User: What is the starting design, and how does it sit on its target, 7,8-dihydroneopterin aldolase from the Bacteroidota/Chlorobiota group?

Target: MKKSLTKLTIKNLEFYAFHGVKDEEKKLGGRYQMDLELYYDSTNAIANDKLSSALNFEDILYTIAGELSQKNFNLIETLAHQILSVVADNYPILSKAIVRIRKFNIPFKGILDYIETEQYFERD

Starting minibinder: SRRKKQIEKIRKKYADSDLKIVEREKYLLVRIDGKAYFVVVFPDDDDDDDDKGVVWLRLKDDAFDLLEQ

Modelled complex:
Amino acid sequence: MKKSLTKLTIKNLEFYAFHGVKDEEKKLGGRYQMDLELYYDSTNAIANDKLSSALNFEDILYTIAGELSQKNFNLIETLAHQILSVVADNYPILSKAIVRIRKFNIPFKGILDYIETEQYFERD
Amino acid sequence: SRRKKQIEKIRKKYADSDLKIVEREKYLLVRIDGKAYFVVVFPDDDDDDDDKGVVWLRLKDDAFDLLEQ
């Protein structure tokens, strides 16, 4: 049987933060959303029906919260990179991960709904 | 504790709301008027900023019932 990767998705994780270049962004903050797609080999977890061999989403949320508590960035691309870095470091089982970050706090009303960055890593 | 101080602050701020707080080992599960939150209170270094090191993650509204069990 050819082995395939298992995908765990955390979608539309919303938080309020103070990222950005402009003073009002740093002072007033804004609404953000994150998608996180995590790819790993679940053979052991499925074979044993065991949570300890799978990804625990509450632990992932705690890890993300820890990174969000550290500091603010000028660019959402930098935030996305930091989220990928902490996830890669804390979950060596992952072969691939994709993060998308949406920023809704746009200075121009009605022009855009949000801006989004998407980044990924692959382990090989 | 800093966590207990945050819980009292939340109860005071949302005294007129439909509020429920469930304490877990590493986080608080909070429901405010049907909205669900995963809240983490990290250690503080004696700053006067009570909100420093407190992170709120908004979940889907029905997540509270699912996670509370």

Reply: Structures and binding changes alike come from a prediction model, not from the lab. The binder lays its sheet against a target helix. Binder Phe38, Val40, Phe42 and Val55 cover target Leu61, Tyr62, Ala65, Gly66, Leu68 and Ser69, while binder Lys26 rests on target Tyr62 and binder Tyr27 hydrogen-bonds to target Glu58. At the neighboring target strand, binder Leu57 meets Leu13, and binder Arg58 forms a backbone hydrogen bond with Glu14.

User: Taking this as the baseline, what do the binder swaps Phe42Arg/Val55Ile/Leu67Asp do?

Reply: The variant is far less likely to bind, by the model, and has no reliable placement. Loop residue Phe42 covers target Tyr62, Ala65, Gly66 and Ser69, a mostly nonpolar patch that may suit arginine poorly. Asp67 could also be repelled by target Glu58.

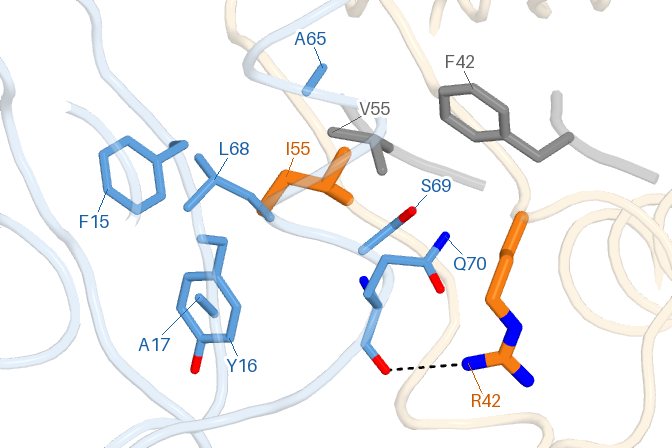
Val55Ile and Phe42Arg near target Ala65, Leu68 and Ser69, with old side chains gray, new ones orange and target residues blue. Here and below, any dashes link polar atoms that lie close in one sampled model; some don't hold up in repeat predictions, and the text doesn't count them.

User: What about Phe38Tyr/Val55Leu?

Reply: It underperforms badly in silico, leaving the docking uncertain. Both are strand positions: Phe38 lies against target Leu61, and Val55 against target Ala65, Leu68 and Ser69. An added hydroxyl or a longer branch may not fit there.

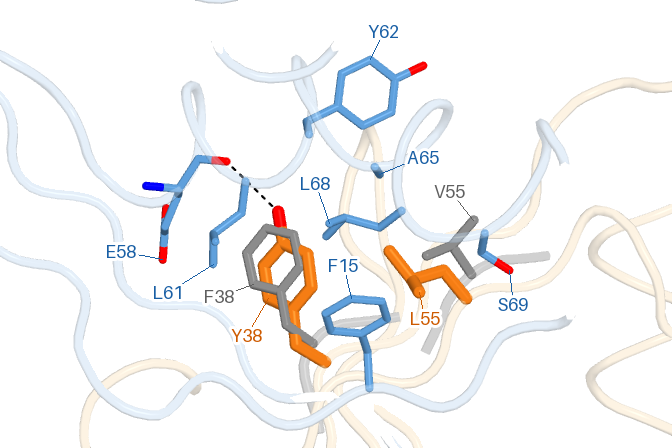
Val55Leu and Phe38Tyr beside target Leu61, Tyr62, Ala65 and Leu68.

User: And Tyr27Trp/Phe42Arg/Leu57Lys?

Reply: These are predicted to destabilize the complex severely, and no dependable arrangement emerges. Tryptophan lacks Tyr27's hydroxyl, a likely partner for target Glu58. Charges also replace Phe42 and Leu57, the latter a nonpolar contact with target Leu13 and Leu61.

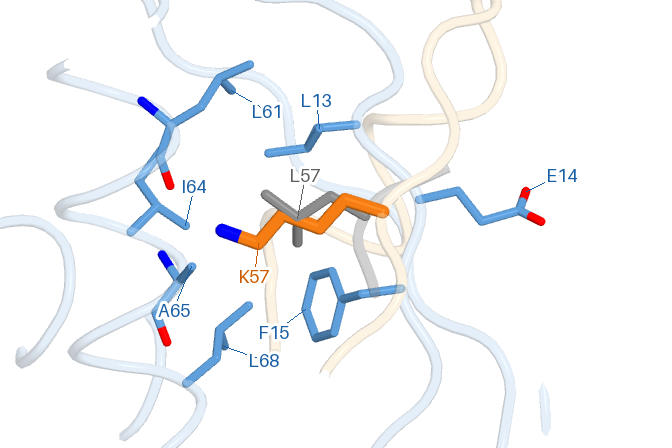
Leu57Lys laid onto the baseline's pose, near target Leu13, Phe15 and Leu61.

User: How does Lys26Arg/Phe38Ser/Val55Ala fare?

Reply: By the model, it is much less likely to bind, and its position is unresolved. Arg26 keeps the loop's charge near target Tyr62, but the other swaps shrink side chains covering target Leu61 and Ala65, probably hollowing out the interface.

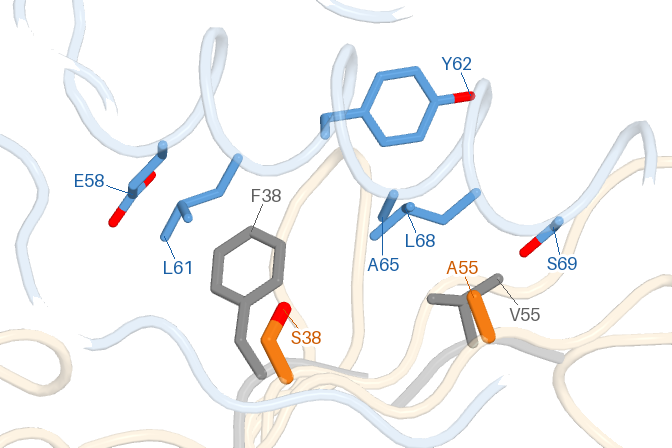
Val55Ala and Phe38Ser facing target Leu61, Ala65 and Leu68.

User: What happens with Phe38Arg/Arg58Leu/Leu67Asn?

Reply: The variant underperforms heavily in silico, with no trustworthy docking. Arg38 would bring a charge against target Leu61. Leu58 could keep the backbone bond to target Glu14 but offers that acid no positive partner, and Asn67 makes a peripheral helix position polar.

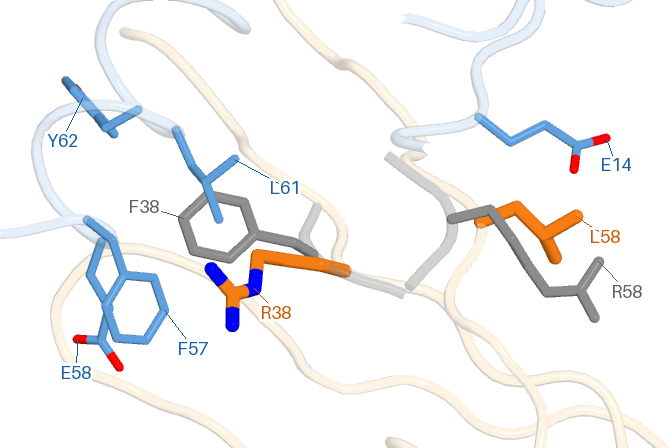
Arg58Leu and Phe38Arg with target Glu14 and Leu61.

User: And Val55Ile/Leu59Gln?

Reply: This pair is predicted to destabilize the complex. Ile55 keeps valine's contacts with target Ala65, Leu68 and Ser69. Loop residue 59 shifts from grazing target Leu13 and Leu61 to grazing target Lys11 and Asn12. Lost nonpolar cover or crowding by isoleucine could be responsible.

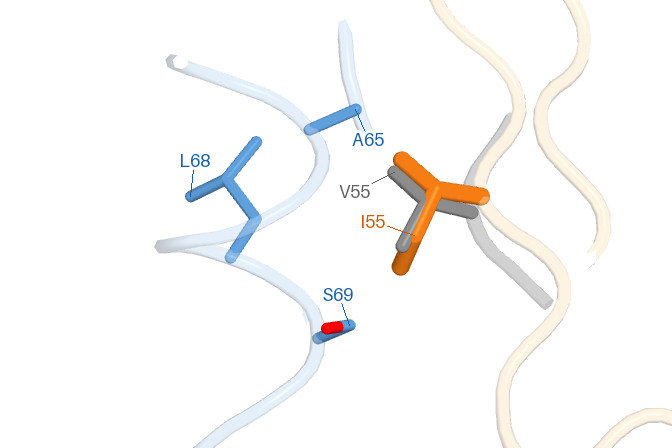
Val55Ile against target Ala65, Leu68 and Ser69.

User: What does Lys26Leu/Val40Thr/Leu59Lys do?

Reply: It is far less likely to bind, by the model, which cannot place it with confidence. Lys26 and Val40 both touch target Tyr62. Threonine keeps valine's shape but would put a hydroxyl against that ring and target Ala65, perhaps without a hydrogen-bond partner.

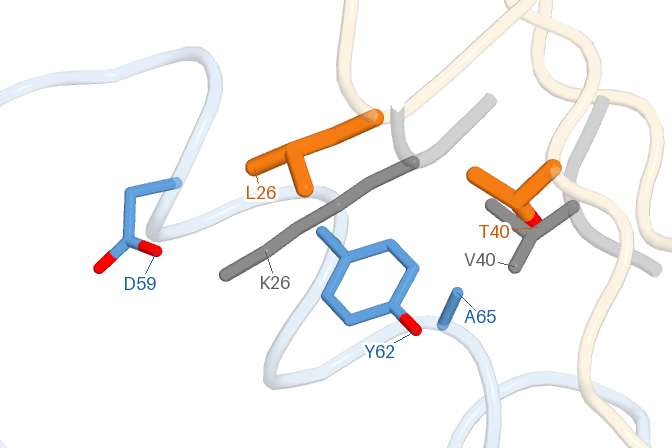
Val40Thr and Lys26Leu around target Asp59, Tyr62 and Ala65.

User: How about Tyr27Phe/Phe42Gln?

Reply: In silico it underperforms by a wide margin and lacks a settled orientation. Phe27 has no hydroxyl to offer target Glu58, and Gln42 replaces a flat ring with a flexible amide over target Gly66. Either loss could matter.

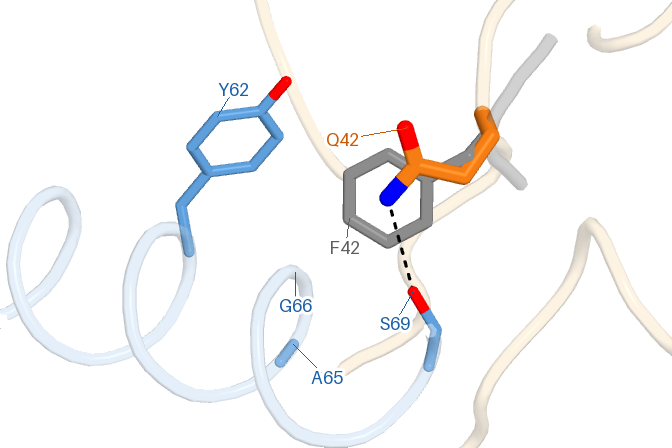
Phe42Gln over target Tyr62, Ala65, Gly66 and Ser69.

User: What comes of Asp44Val/Ala63Met/Leu66Gln?

Reply: These swaps are predicted to stabilize the complex, and the variant becomes the baseline. In the binder's second helix, Ala63 has no steady target contact, whereas the longer Met63 reaches target Phe57. Methionine suits an aromatic neighbor, so this plausibly helps. Positions 44 and 66 make no lasting contact before or after, though indirect effects remain possible.

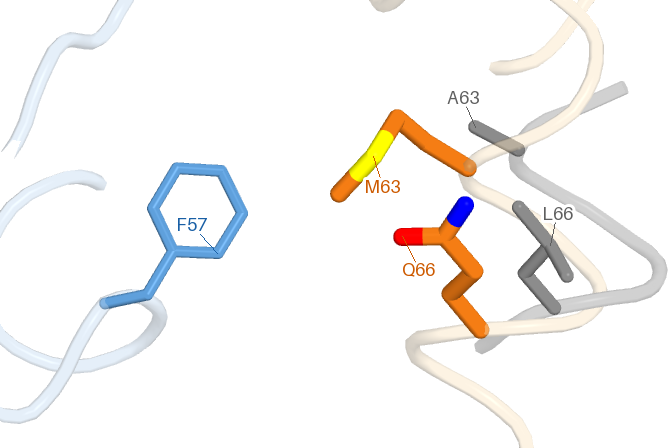
Ala63Met and Leu66Gln with target Phe57.

User: From there, what about Lys26Met/Val55Thr/Met63Leu?

Reply: It underperforms the new baseline in silico. Met26 still touches target Tyr62, and Leu63 still reaches target Phe57. Thr55 hydrogen-bonds to the backbone of target Ala65 and touches Leu68 in place of Ser69. That helical backbone probably has a hydrogen bond already, so another may not repay burying a hydroxyl.

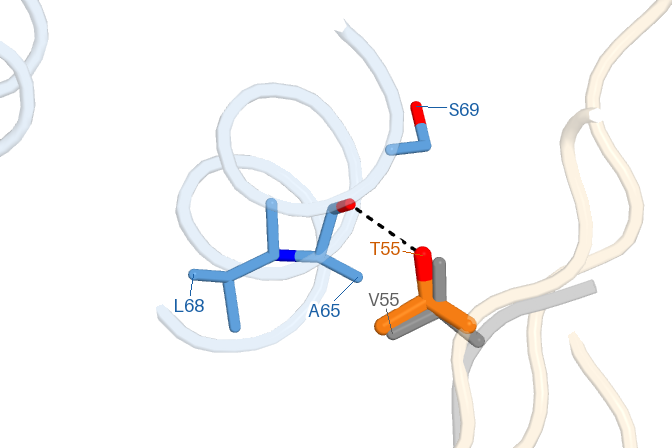
Val55Thr beside target Ala65, Leu68 and Ser69.

User: And Val22Ile/Lys60Thr?

Reply: The model finds it more likely to bind, so both swaps join the baseline. Position 22, in the first strand, stays clear of the target. Loop residue 60 goes from no steady contact to brushing target Lys11, while binder Leu57 loses touch with target Leu61. The contacts explain little, though removing a positive charge near target Lys11 may help.

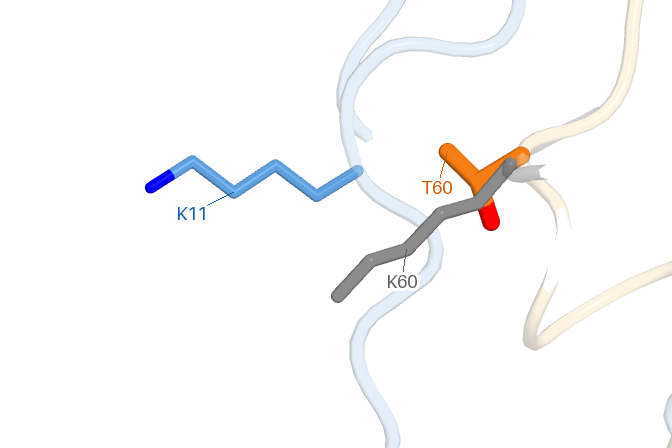
Lys60Thr near target Lys11.

User: What is the effect of Val55Ser/Leu67Asn?

Reply: The pair is predicted to destabilize the complex greatly. Ser55 hydrogen-bonds to the backbone of target Ala65 but gives up valine's contacts with target Leu68 and Ser69, and binder Leu57 now touches that alanine too. Asn67 still meets target Phe57 and Glu58, with less nonpolar surface than leucine. The new bond appears not to offset the thinner packing.

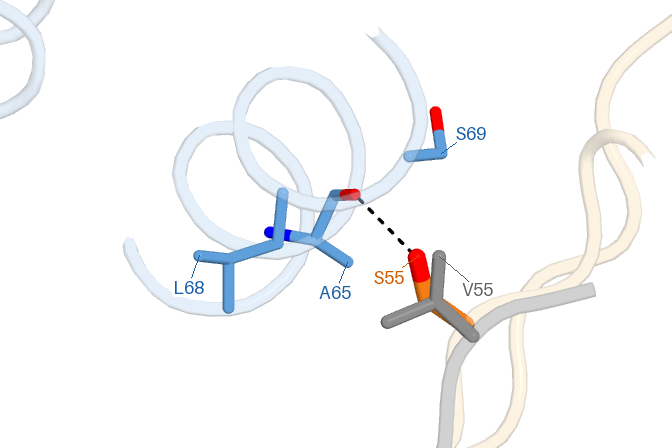
Val55Ser with target Ala65, Leu68 and Ser69.

User: How does Phe38Trp/Arg58Glu compare?

Reply: It strongly underperforms in silico. In this baseline, Arg58 forms a salt bridge with target Glu14; Glu58 keeps the backbone bond but sets two negative charges together. Trp38 adds target Ala65 to phenylalanine's contacts with target Leu61 and Tyr62, while binder Val40 loses that alanine. Repulsion and crowding may both contribute.

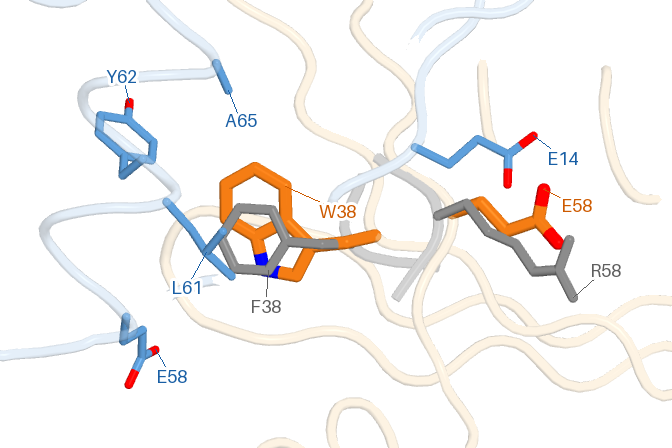
Phe38Trp and Arg58Glu with target Glu14, Leu61, Tyr62 and Ala65.

User: What about Lys26Ile/Phe38Ser/Leu67Ile?

Reply: Binding is much less likely, by the model, and no clear docking appears. Ser38 removes the ring covering target Leu61 and Tyr62, probably leaving a gap. The isoleucines also reshape side chains that touch target Tyr62, Phe57 and Glu58.

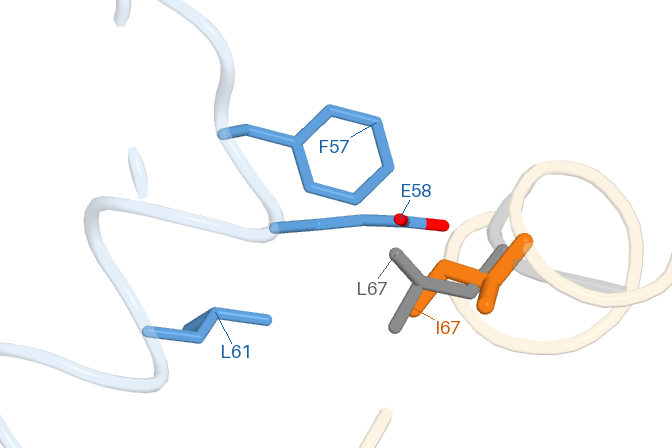
Leu67Ile near target Phe57, Glu58 and Leu61.

User: And Lys26Leu/Phe38Pro/Trp56Asn?

Reply: A large destabilization is predicted, with the binder's placement in doubt. Proline removes both the ring and a backbone amide hydrogen at position 38, which could disrupt the sheet. Leu26 alters a contact with target Tyr62, while Trp56 only skims target Glu14 and Phe15.

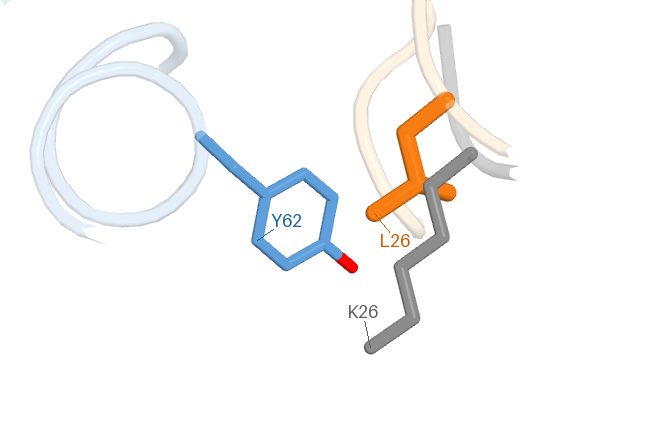
Lys26Leu beside target Tyr62.

User: What does Leu59Phe/Leu67Asn give?

Reply: This variant substantially underperforms in silico. Phe59 grazes only target Leu13, where leucine also grazes target Leu61. Asn67 retains just a faint touch on target Phe57 and Glu58, suggesting that leucine covers them better. Binder Phe38 gains contact with target Glu58 and binder Leu57 regains target Leu61, without rescuing the result.

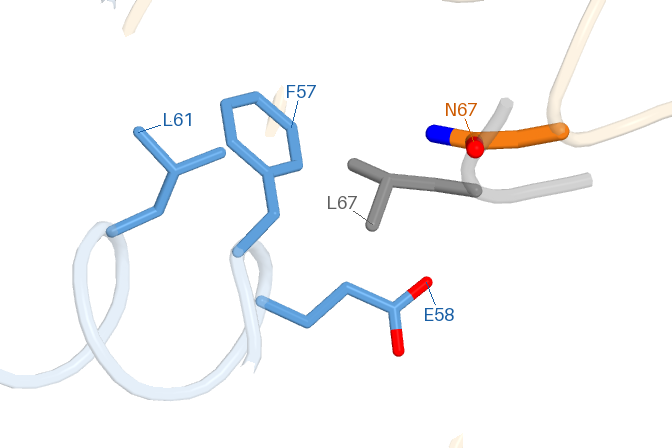
Leu67Asn with target Phe57, Glu58 and Leu61.

User: How about Val55Leu/Trp56Val/Leu57Arg?

Reply: The model rates it far less likely to bind and finds no convincing arrangement. These consecutive swaps remake the strand that runs alongside the target's own. Arg57 would put a charge against target Leu13, and Leu55 may crowd target Ala65.

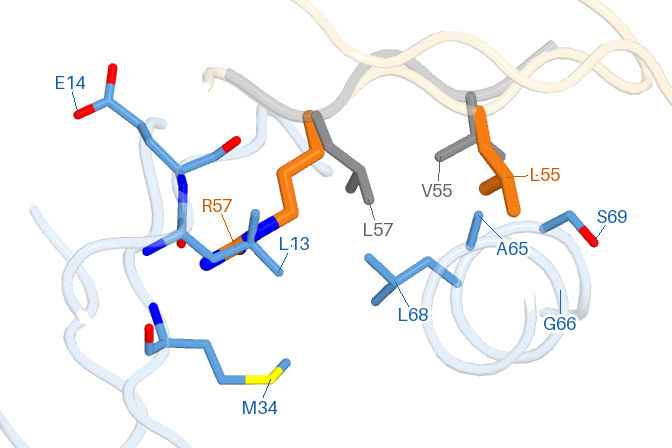
Leu57Arg and Val55Leu laid onto the baseline's pose, near target Leu13, Ala65 and Leu68.

User: And Phe38Lys/Phe42Met?

Reply: They are predicted to destabilize the complex sharply, leaving its geometry uncertain. Both rings flanking target Tyr62 disappear. Lysine brings a charge toward target Leu61, and methionine, though nonpolar, lacks a flat face for target Gly66.

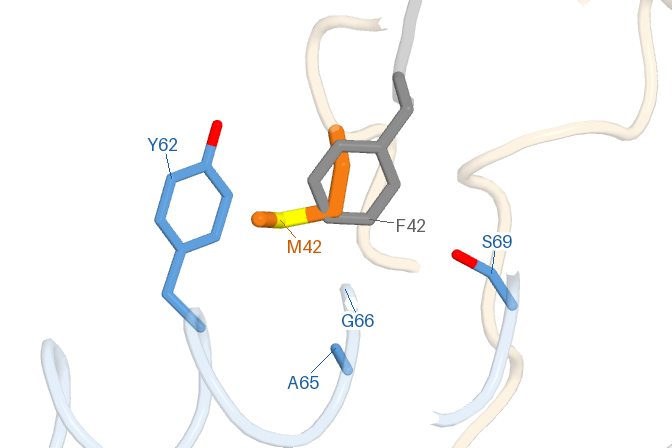
Phe42Met over target Tyr62, Ala65, Gly66 and Ser69.

User: Which design comes out best overall?

Reply: The one carrying Val22Ile/Asp44Val/Lys60Thr/Ala63Met/Leu66Gln. It far outperforms the start in silico, with a confidently predicted interface.

Final design: SRRKKQIEKIRKKYADSDLKIIEREKYLLVRIDGKAYFVVVFPVDDDDDDDKGVVWLRLTDDMFDQLEQ

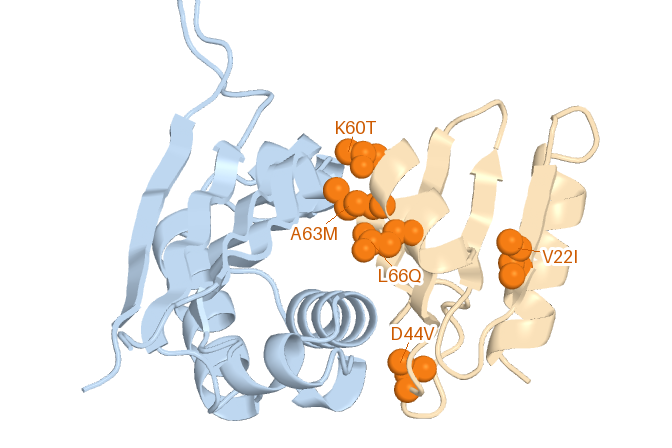
The whole final complex, with the target pale blue, the binder pale orange and side chains that differ from the start as orange spheres.

User: So what does this target want from a binder?

Reply: Every variant combines swaps, so individual preferences are inferences. The predictions favor nonpolar cover along the target helix from Leu61 to Ser69: phenylalanines at binder positions 38 and 42, and compact valines at 40 and 55. Binder Lys26 and Tyr27 border this core, resting on target Tyr62 and hydrogen-bonding to target Glu58, respectively.

At the target strand, they favor binder Leu57 against Leu13, and binder Arg58 pairing with Glu14 through both backbone and charge. In the binder's helix, they favor Met63 reaching target Phe57 and Leu13, with Leu67 covering target Phe57 and Glu58.

They disfavor charged or polar side chains in the nonpolar core, shrinking or enlarging binder residues 38 and 55, and an acid facing target Glu14. The predicted gains come from variants that leave the core residues intact and alter the periphery.